# Side-chain swaps in a minibinder against a gamma carbonic anhydrase family protein

The target was a gamma carbonic anhydrase family protein from a Planctomycetota bacterium, possibly a single domain of it.

Target sequence: MAWLIPIQGRNPQLPAFLAPNATLVGDVRFGPECSVWFGAVLRGDINHIALGPRCNIQDLCCLHVSRLRPCELGGEVSVGHGAIVHACQVGDGTLVGMGARILDGAVIGRRCLIAAGCVVPEGLSVPDDHLVAGVPGRIVKPLSAELAVRVGRIAGDYVAYQQLYPHLLRDAAATAEEAGVR

Starting minibinder, 91 residues: SGLTPEEVAEAREILAPIAAAVTTIADLDAFNLFIAHLHAWAKDRGNKRLMGFAEVAFDVYGEVDKRFDPDVPSPDEQERRLFGPGGSDDQ

Computed backbone of the complex, before any changes:
């Protein structure tokens, strides 16, 4: 069962798909067709988290805020497995690579790629259509057309995946009940 | 880049004294940010030649970056690493 924890009358909204072991706290807002995957934590306790349409927050991600800065994602943003997105802004169509850390005050443009494991420094301003990589993260180059296509598919892939998982979870529960697993 | 080999060489000549002036991490970061925003500005205006200049400048930036961290991967190597160690894009 997913944890939906209200804070002083601020209830998390529900995404189109919410994995049964995810945690949503306080002011968390979703556009249509968003998905939140296994073990993810979105904690909008001292400020808000807002996602545009068709975002996917993959397994074990952490989204959090500061008193001064909300966490705001545009549409079609993909947040890869185990990423931390903290008190920052991420533009439409950007892929946050698995295990990346985006720090307070960073402003990431549209259709960017944050490489896996990258630590994006506080306040870094990344214009549209760029690759950011490394520790500390630096703007490496504009995305090639080929890479932009690969990045752009991921949000749509997750919209498809999230339509499948309610059925799979129901079947798994039925199978466990038939076998006497409680 | 969209630039001819002659134009690339000219761009590198223009950039050389700028690259030589980068002596601190703050200079390196400023150079990085300038190139990225110049490219975005040029792209918004359809100025393909200026985009090409900015692409050469990213190559020069990578060379300068190695002066501060010799182990920094090349731009091409960093592109190959985008999805995790070993460069896989399976997610």
């Amino acid at each position: 069962m997913a944890w939906l924890i209200p804070i002083q009358g601020r209830n998390p909204q529900l995404p189109a798909f919410l994995a049964p072991n995810a945690t949503l706290v306080g002011d968390v807002r979703f556009g249509p067709e968003c998905s939140v995957w296994f073990g993810a934590v979105l904690r909008g306790d001292i400020n808000h988290i807002a996602l545009g349409p068709r975002c996917n927050i993959q397994d074990l991600c952490c989204l959090h805020v500061s008193r001064l800065r909300p966490c705001e994602l545009g549409g079609e943003v993909s947040v890869g497995h185990g990423a931390i997105v903290h008190a920052c802004q991420v533009g439409d169509g950007t892929l946050v690579g698995m295990g990346a850390r985006i720090l307070d005050g960073a402003v990431i443009g549209r259709r960017c790629l944050i490489a896996a494991g990258c630590v994006v420094p506080e306040g870094l301003s990344v214009p549209d259509d760029h690759l950011v990589a490394g520790v500390p993260g630096r703007i490496v180059k504009p995305l090639s057309a080929e890479l932009a296509v690969r990045v752009g598919r991921i949000a749509g892939d997750y919209v498809a995946y999230q339509q499948l998982y309610p059925h799979l979870l129901r079947d798994a529960a039925a199978t466990a009940e038939e076998a006497g697993v409680r | 880049s969209g630039l001819t080999p002659e134009e690339v060489a000219e761009a590198r000549e223009i950039l050389a004294p700028i690259a030589a002036a980068v002596t601190t991490i703050a200079d390196l970061d400023a150079f990085n940010l300038f190139i990225a925003h110049l490219h975005a500005w040029a792209k918004d205006r359809g100025n393909k030649r200026l985009m090409g200049f900015a692409e050469v400048a990213f190559d020069v930036y990578g060379e300068v970056d190695k002066r501060f961290d010799p182990d920094v991967p090349s731009p091409d190597e960093q592109e190959r690493r985008l999805f995790g160690p070993g460069g896989s894009d399976d997610q």

The site centred on the target strand running from Arg138 to Pro142, where hydrophobic Ile139 and Val140 lay between charged Arg138 and Lys141. Binder helices 2 and 3 covered this strand and the target's nearby Pro127 and His130. Helix 4 and the loop after it extended toward target Leu95, Leu113, Leu147 and Arg150.

All structures and binding effects described here were computed, and none was measured. Each trial was made on, and compared with, the best design so far, called the template.

## Trial 1: A36G

With A36G in helix 2, predicted affinity was far lower. Ala36 had rested against target Pro127 and Ile139, and the glycine variant could not be placed reliably on the target. Losing the methyl group probably cost both a snug hydrophobic fit and some helix stability. The starting design remained the template.

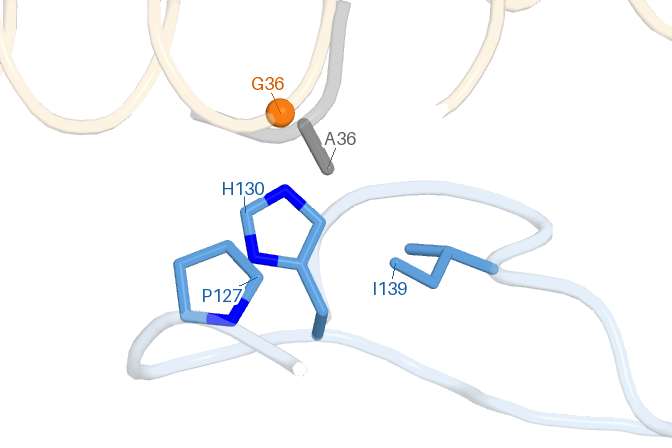
A36G laid onto the template's pose near target Pro127, His130 and Ile139, with the old side chain gray, the new one orange and target residues blue. Dashes in these pictures mark polar contacts in a single prediction; some don't hold up in repeat predictions, and the text doesn't count them.

## Trial 2: D65E

The helix 3 swap D65E was predicted to improve binding. Asp65 had only grazed target Arg138, whereas Glu65 formed a salt bridge with it. The extra methylene apparently brought the same negative charge within reach of the arginine. This variant became the template.

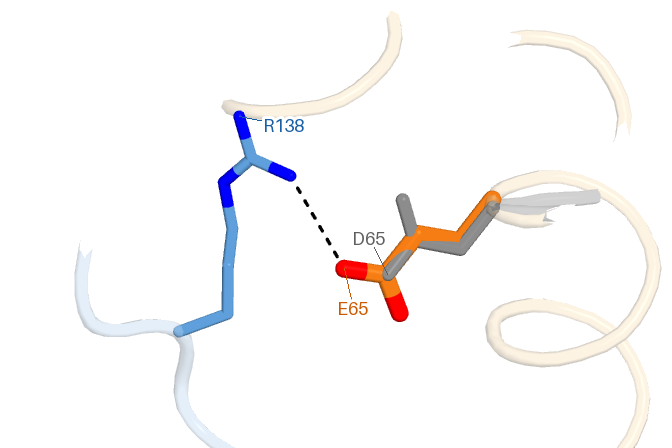
D65E beside target Arg138.

## Trial 3: F58W and F83D

Combining F58W in helix 3 with F83D in the terminal loop greatly reduced predicted binding. Phe58 had lain against target His130 and the stretch from Ile139 to Pro142; the bulkier tryptophan lost His130 and Lys141. Phe83 had packed against target Leu95, Leu147 and Arg150, while aspartate, a poor match for leucines, made no lasting contact. Binder Asp89 also lost its salt bridge to Arg150. Either swap could have been responsible, and neither was kept.

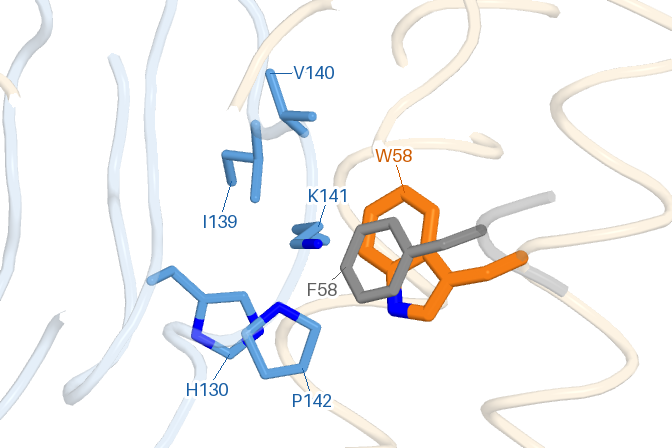
F58W with target His130, Ile139, Val140, Lys141 and Pro142.

## Trial 4: L28D

The variant carrying L28D in helix 2 was predicted to bind far worse. Leu28 had made only marginal contact with target Arg138, and the variant had no dependable bound arrangement. That small contact did not explain so large a loss; the leucine may instead have supported the binder's own fold. The swap was dropped.

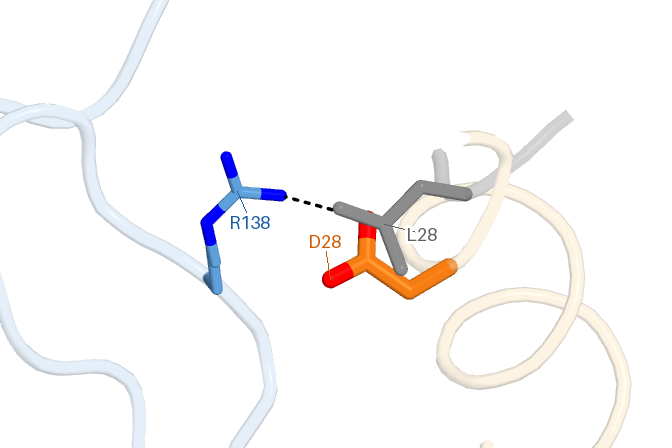
L28D near target Arg138.

## Trial 5: H37V and Y61Q

Predicted affinity decreased with H37V in helix 2 and Y61Q in helix 3. His37 had hydrogen-bonded to the backbone of target Ser125 and leaned on Pro127, which valine merely brushed. Tyr61 had hydrogen-bonded to target Arg138, whereas glutamine only skimmed Ile139. Both shorter side chains seemed unable to reach the old polar partners, though their effects could not be separated. The template stayed as it was.

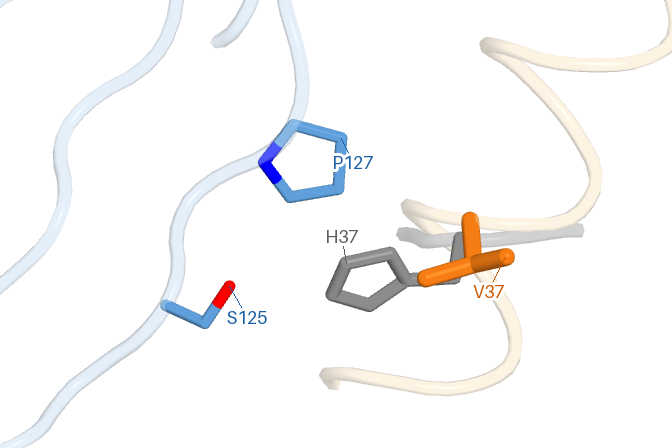
H37V with target Ser125 and Pro127.

## Trial 6: E79W

E79W, in helix 4, was predicted to impair binding severely. Glu79 had formed a salt bridge with target Lys141, hydrogen-bonded to Ser144 and rested against Leu147. No trustworthy placement emerged for the variant. Tryptophan removed the charge and may have been too bulky for the space, and it was not kept.

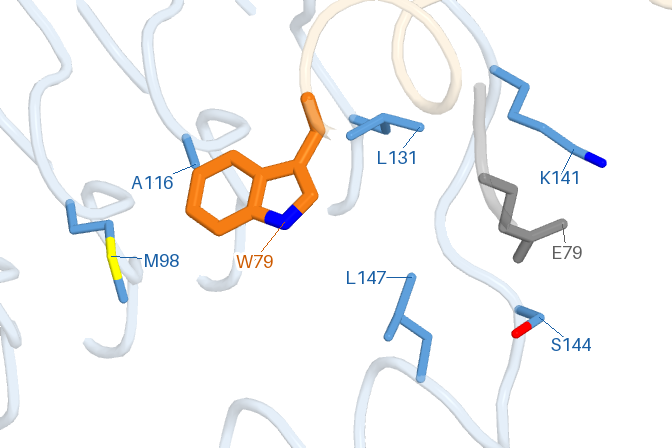
E79W laid onto the template's pose among target Met98, Ala116, Leu131, Lys141, Ser144 and Leu147.

## Trial 7: Q78L

Predicted affinity was lower after Q78L in helix 4. Leucine retained the glutamine's contact with target Val140 and added Ala133, but binder Leu82 lost its packing against target Leu113 and Leu131. The helix may have shifted, although gains elsewhere left the contacts without a clear explanation. Gln78 was retained.

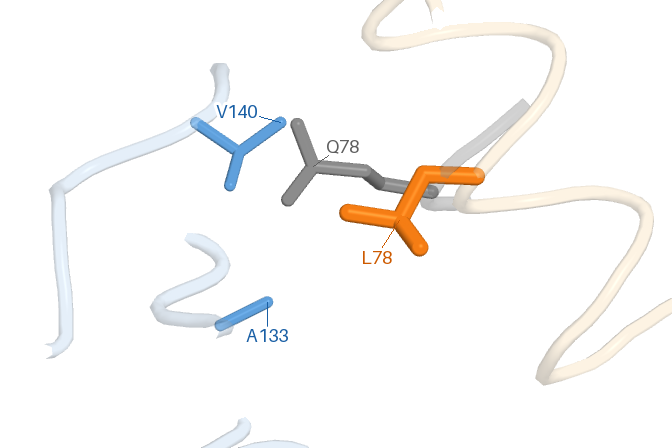
Q78L against target Ala133 and Val140.

## Trial 8: L82Y

L82Y in helix 4 left predicted binding essentially unchanged. Leu82 had touched target Leu113, Leu131 and Leu147, and tyrosine kept only Leu113. This suggested that the leucine's broader packing was dispensable. The template was not replaced.

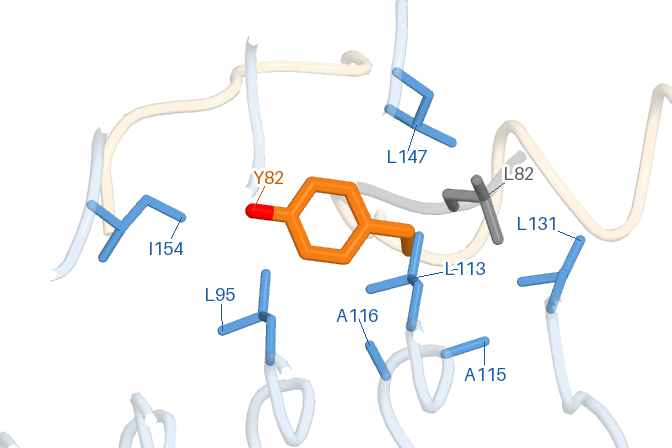
L82Y amid target residues including Leu113, Leu131 and Leu147.

## Trial 9: Q91Y

Predicted affinity increased with Q91Y at the binder's C-terminus. In the template, Gln91 had lain against target Ile154, with its backbone hydrogen-bonded to Tyr158. Tyr91 instead packed against target Leu95, Gly97 and Ala116, and its backbone bonded to Gln58. A flat ring plausibly suited the surface left open by the small glycine and alanine. The swap joined D65E in the template.

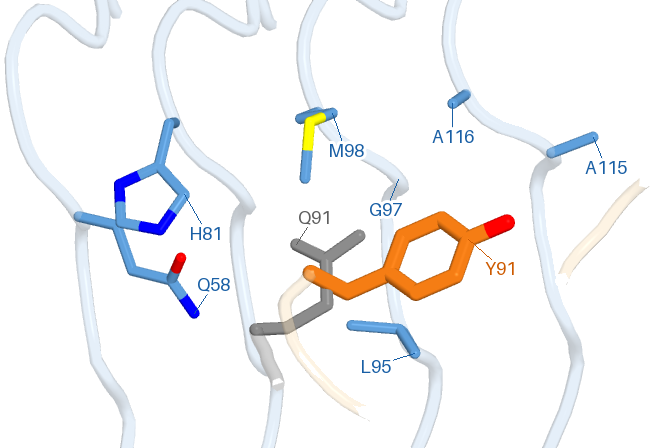
Q91Y among target residues including Gln58, Leu95, Gly97 and Ala116.

## Trial 10: H39F

The helix 2 variant H39F was predicted to bind about as well as the template. Both rings sat against target His130 and Pro142, so shape probably mattered more here than polarity. Binder His37 lost its hydrogen bond to the target Ser125 backbone without evident net cost. The swap was not carried forward.

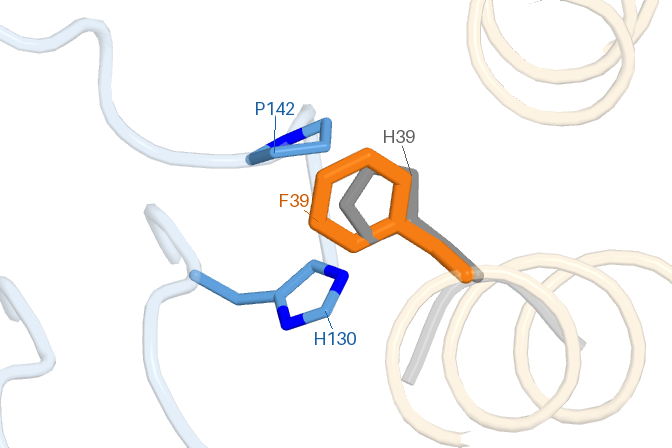
H39F beside target His130 and Pro142.

## Trial 11: E55I and E79Y

Together, E55I in helix 3 and E79Y in helix 4 reduced predicted binding. Ile55 packed against target Pro142, which Glu55 had scarcely reached. Tyr79 kept contact with target Lys141, Ser144 and Leu147 and added Leu131, but could not form the salt bridge to Lys141. A need for that charge would also fit E79W, though this pair did not isolate it. Both swaps were discarded.

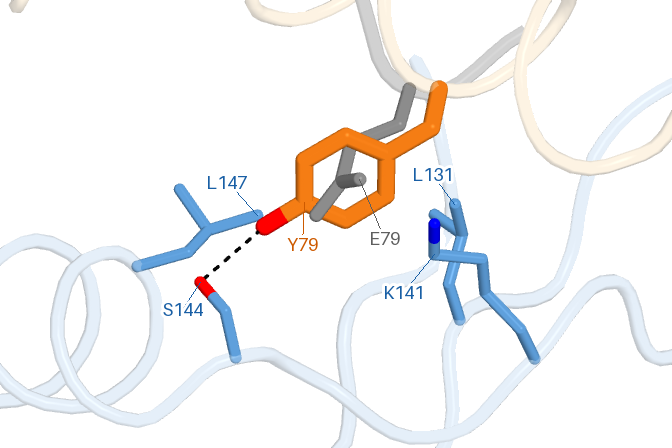
E79Y with target Leu131, Lys141, Ser144 and Leu147.

## Trial 12: F58D

F58D in helix 3 gave much lower predicted affinity. The phenyl ring had spanned target His130 and the central strand, whereas aspartate found no stable partner. Binder Asn32 and His39 also lost their packing against target Ile139 and His130, respectively. A short, charged side chain was presumably a poor cover for this largely nonpolar patch. The template kept Phe58.

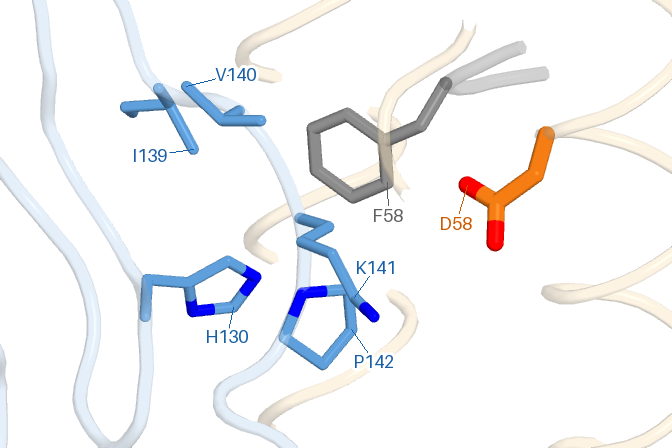
F58D facing target His130 and the strand from Ile139 to Pro142.

## Trial 13: H37Y and L82A

With H37Y in helix 2 and L82A in helix 4, predicted affinity was far higher. Tyr37 preserved the histidine's contacts with target Pro127 and the Ser125 backbone, and added packing and further hydrogen bonding to Ser125. Ala82 gave up the leucine's contacts with target Ala115, Leu131 and Leu147, but touched Leu113 and formed a backbone-to-backbone hydrogen bond with Ala116.

Nearby, binder Gln78 gained target Ala133, and binder Phe83 gained target Leu95 and Val151. The smaller residue may have let helix 4 settle closer, but neither swap could be credited alone. Both entered the template.

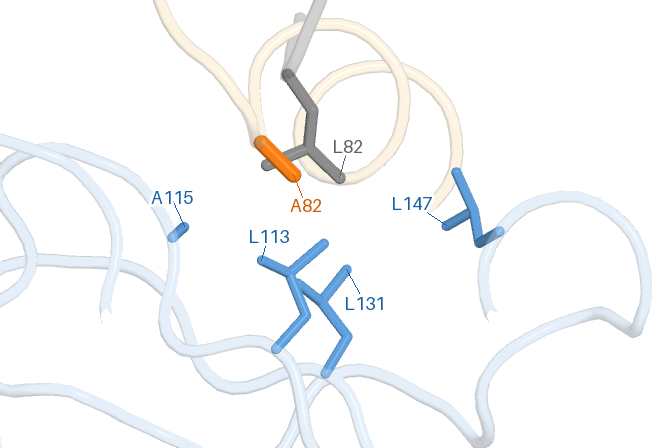
L82A near target Leu113, Ala115, Leu131 and Leu147.

## Trial 14: F58L and F83L

Predicted affinity decreased sharply when F58L in helix 3 was paired with F83L in the terminal loop. Leu58 lost target His130 and Ile139 and only grazed Val140, Lys141 and Pro142. Leu83 held target Leu113 and Leu147 but lost Leu95, Arg150 and Val151. Hydrophobicity without a ring's breadth seemed insufficient at one or both positions. Both phenylalanines stayed.

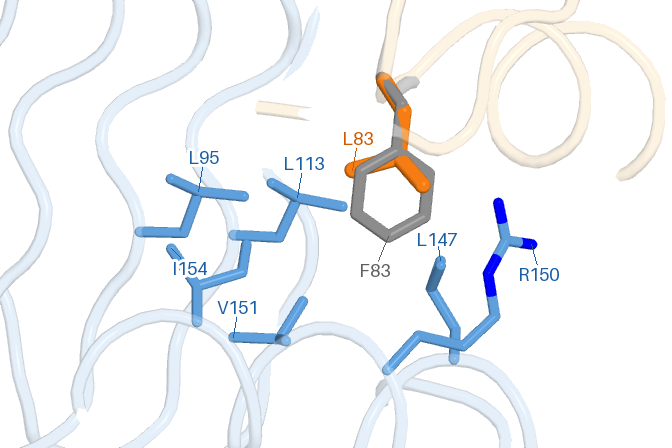
F83L among target Leu95, Leu113, Leu147, Arg150, Val151 and Ile154.

## Trial 15: I25T

Predicted binding was about the same with I25T in helix 2. Ile25 had been at the very edge of contact with target Arg138, and threonine had no persistent target partner, consistent with a peripheral position. Binder Tyr37 also lost its hydrogen bond to the target Ser125 backbone. The swap was not adopted.

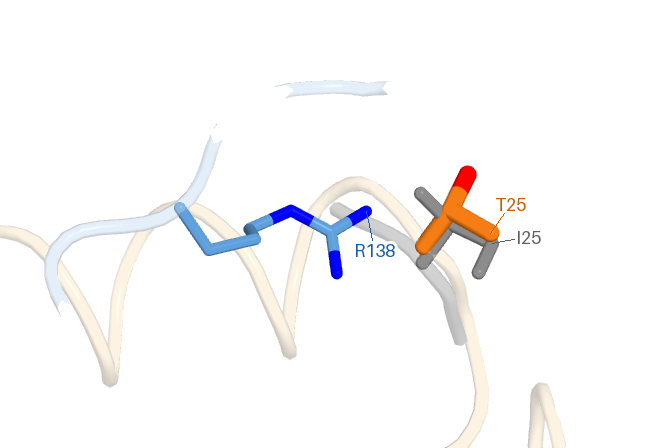
I25T near target Arg138.

## The final design and what the target favored

The best design came from trial 13 and carried H37Y, D65E, L82A and Q91Y. It was predicted to bind far better than the start, and its interface was modelled with confidence.

Final sequence: SGLTPEEVAEAREILAPIAAAVTTIADLDAFNLFIAYLHAWAKDRGNKRLMGFAEVAFDVYGEVEKRFDPDVPSPDEQERRAFGPGGSDDY

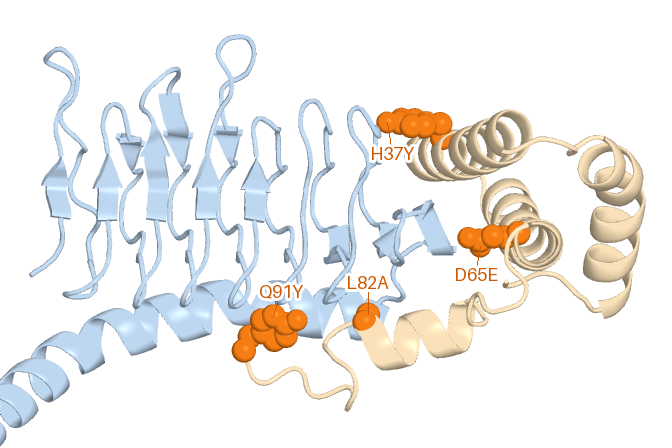
The whole final complex, with the target pale blue, the binder pale orange and the side chains that differ from the start as orange spheres.

The predictions favored a closely fitted hydrophobic centre, with binder Ala36 against target Pro127 and Ile139, and binder Phe58 across the central strand. Phe83 covered the patch around target Leu147, although it was only ever changed alongside Phe58. Around this centre they favored glutamates at binder positions 65 and 79, paired with target Arg138 and Lys141. They also favored Tyr91 near target Leu95 and Gly97, and the combination of Tyr37 at target Ser125 with a small Ala82 beside target Ala116.

Binder positions 25 and 39 tolerated the swaps tried. The predictions argued against glycine at 36, aspartate at 28 or 58, leucine at 78 and an aromatic ring in place of the charge at 79, and against replacing both phenylalanines or shortening residues 37 and 61 together.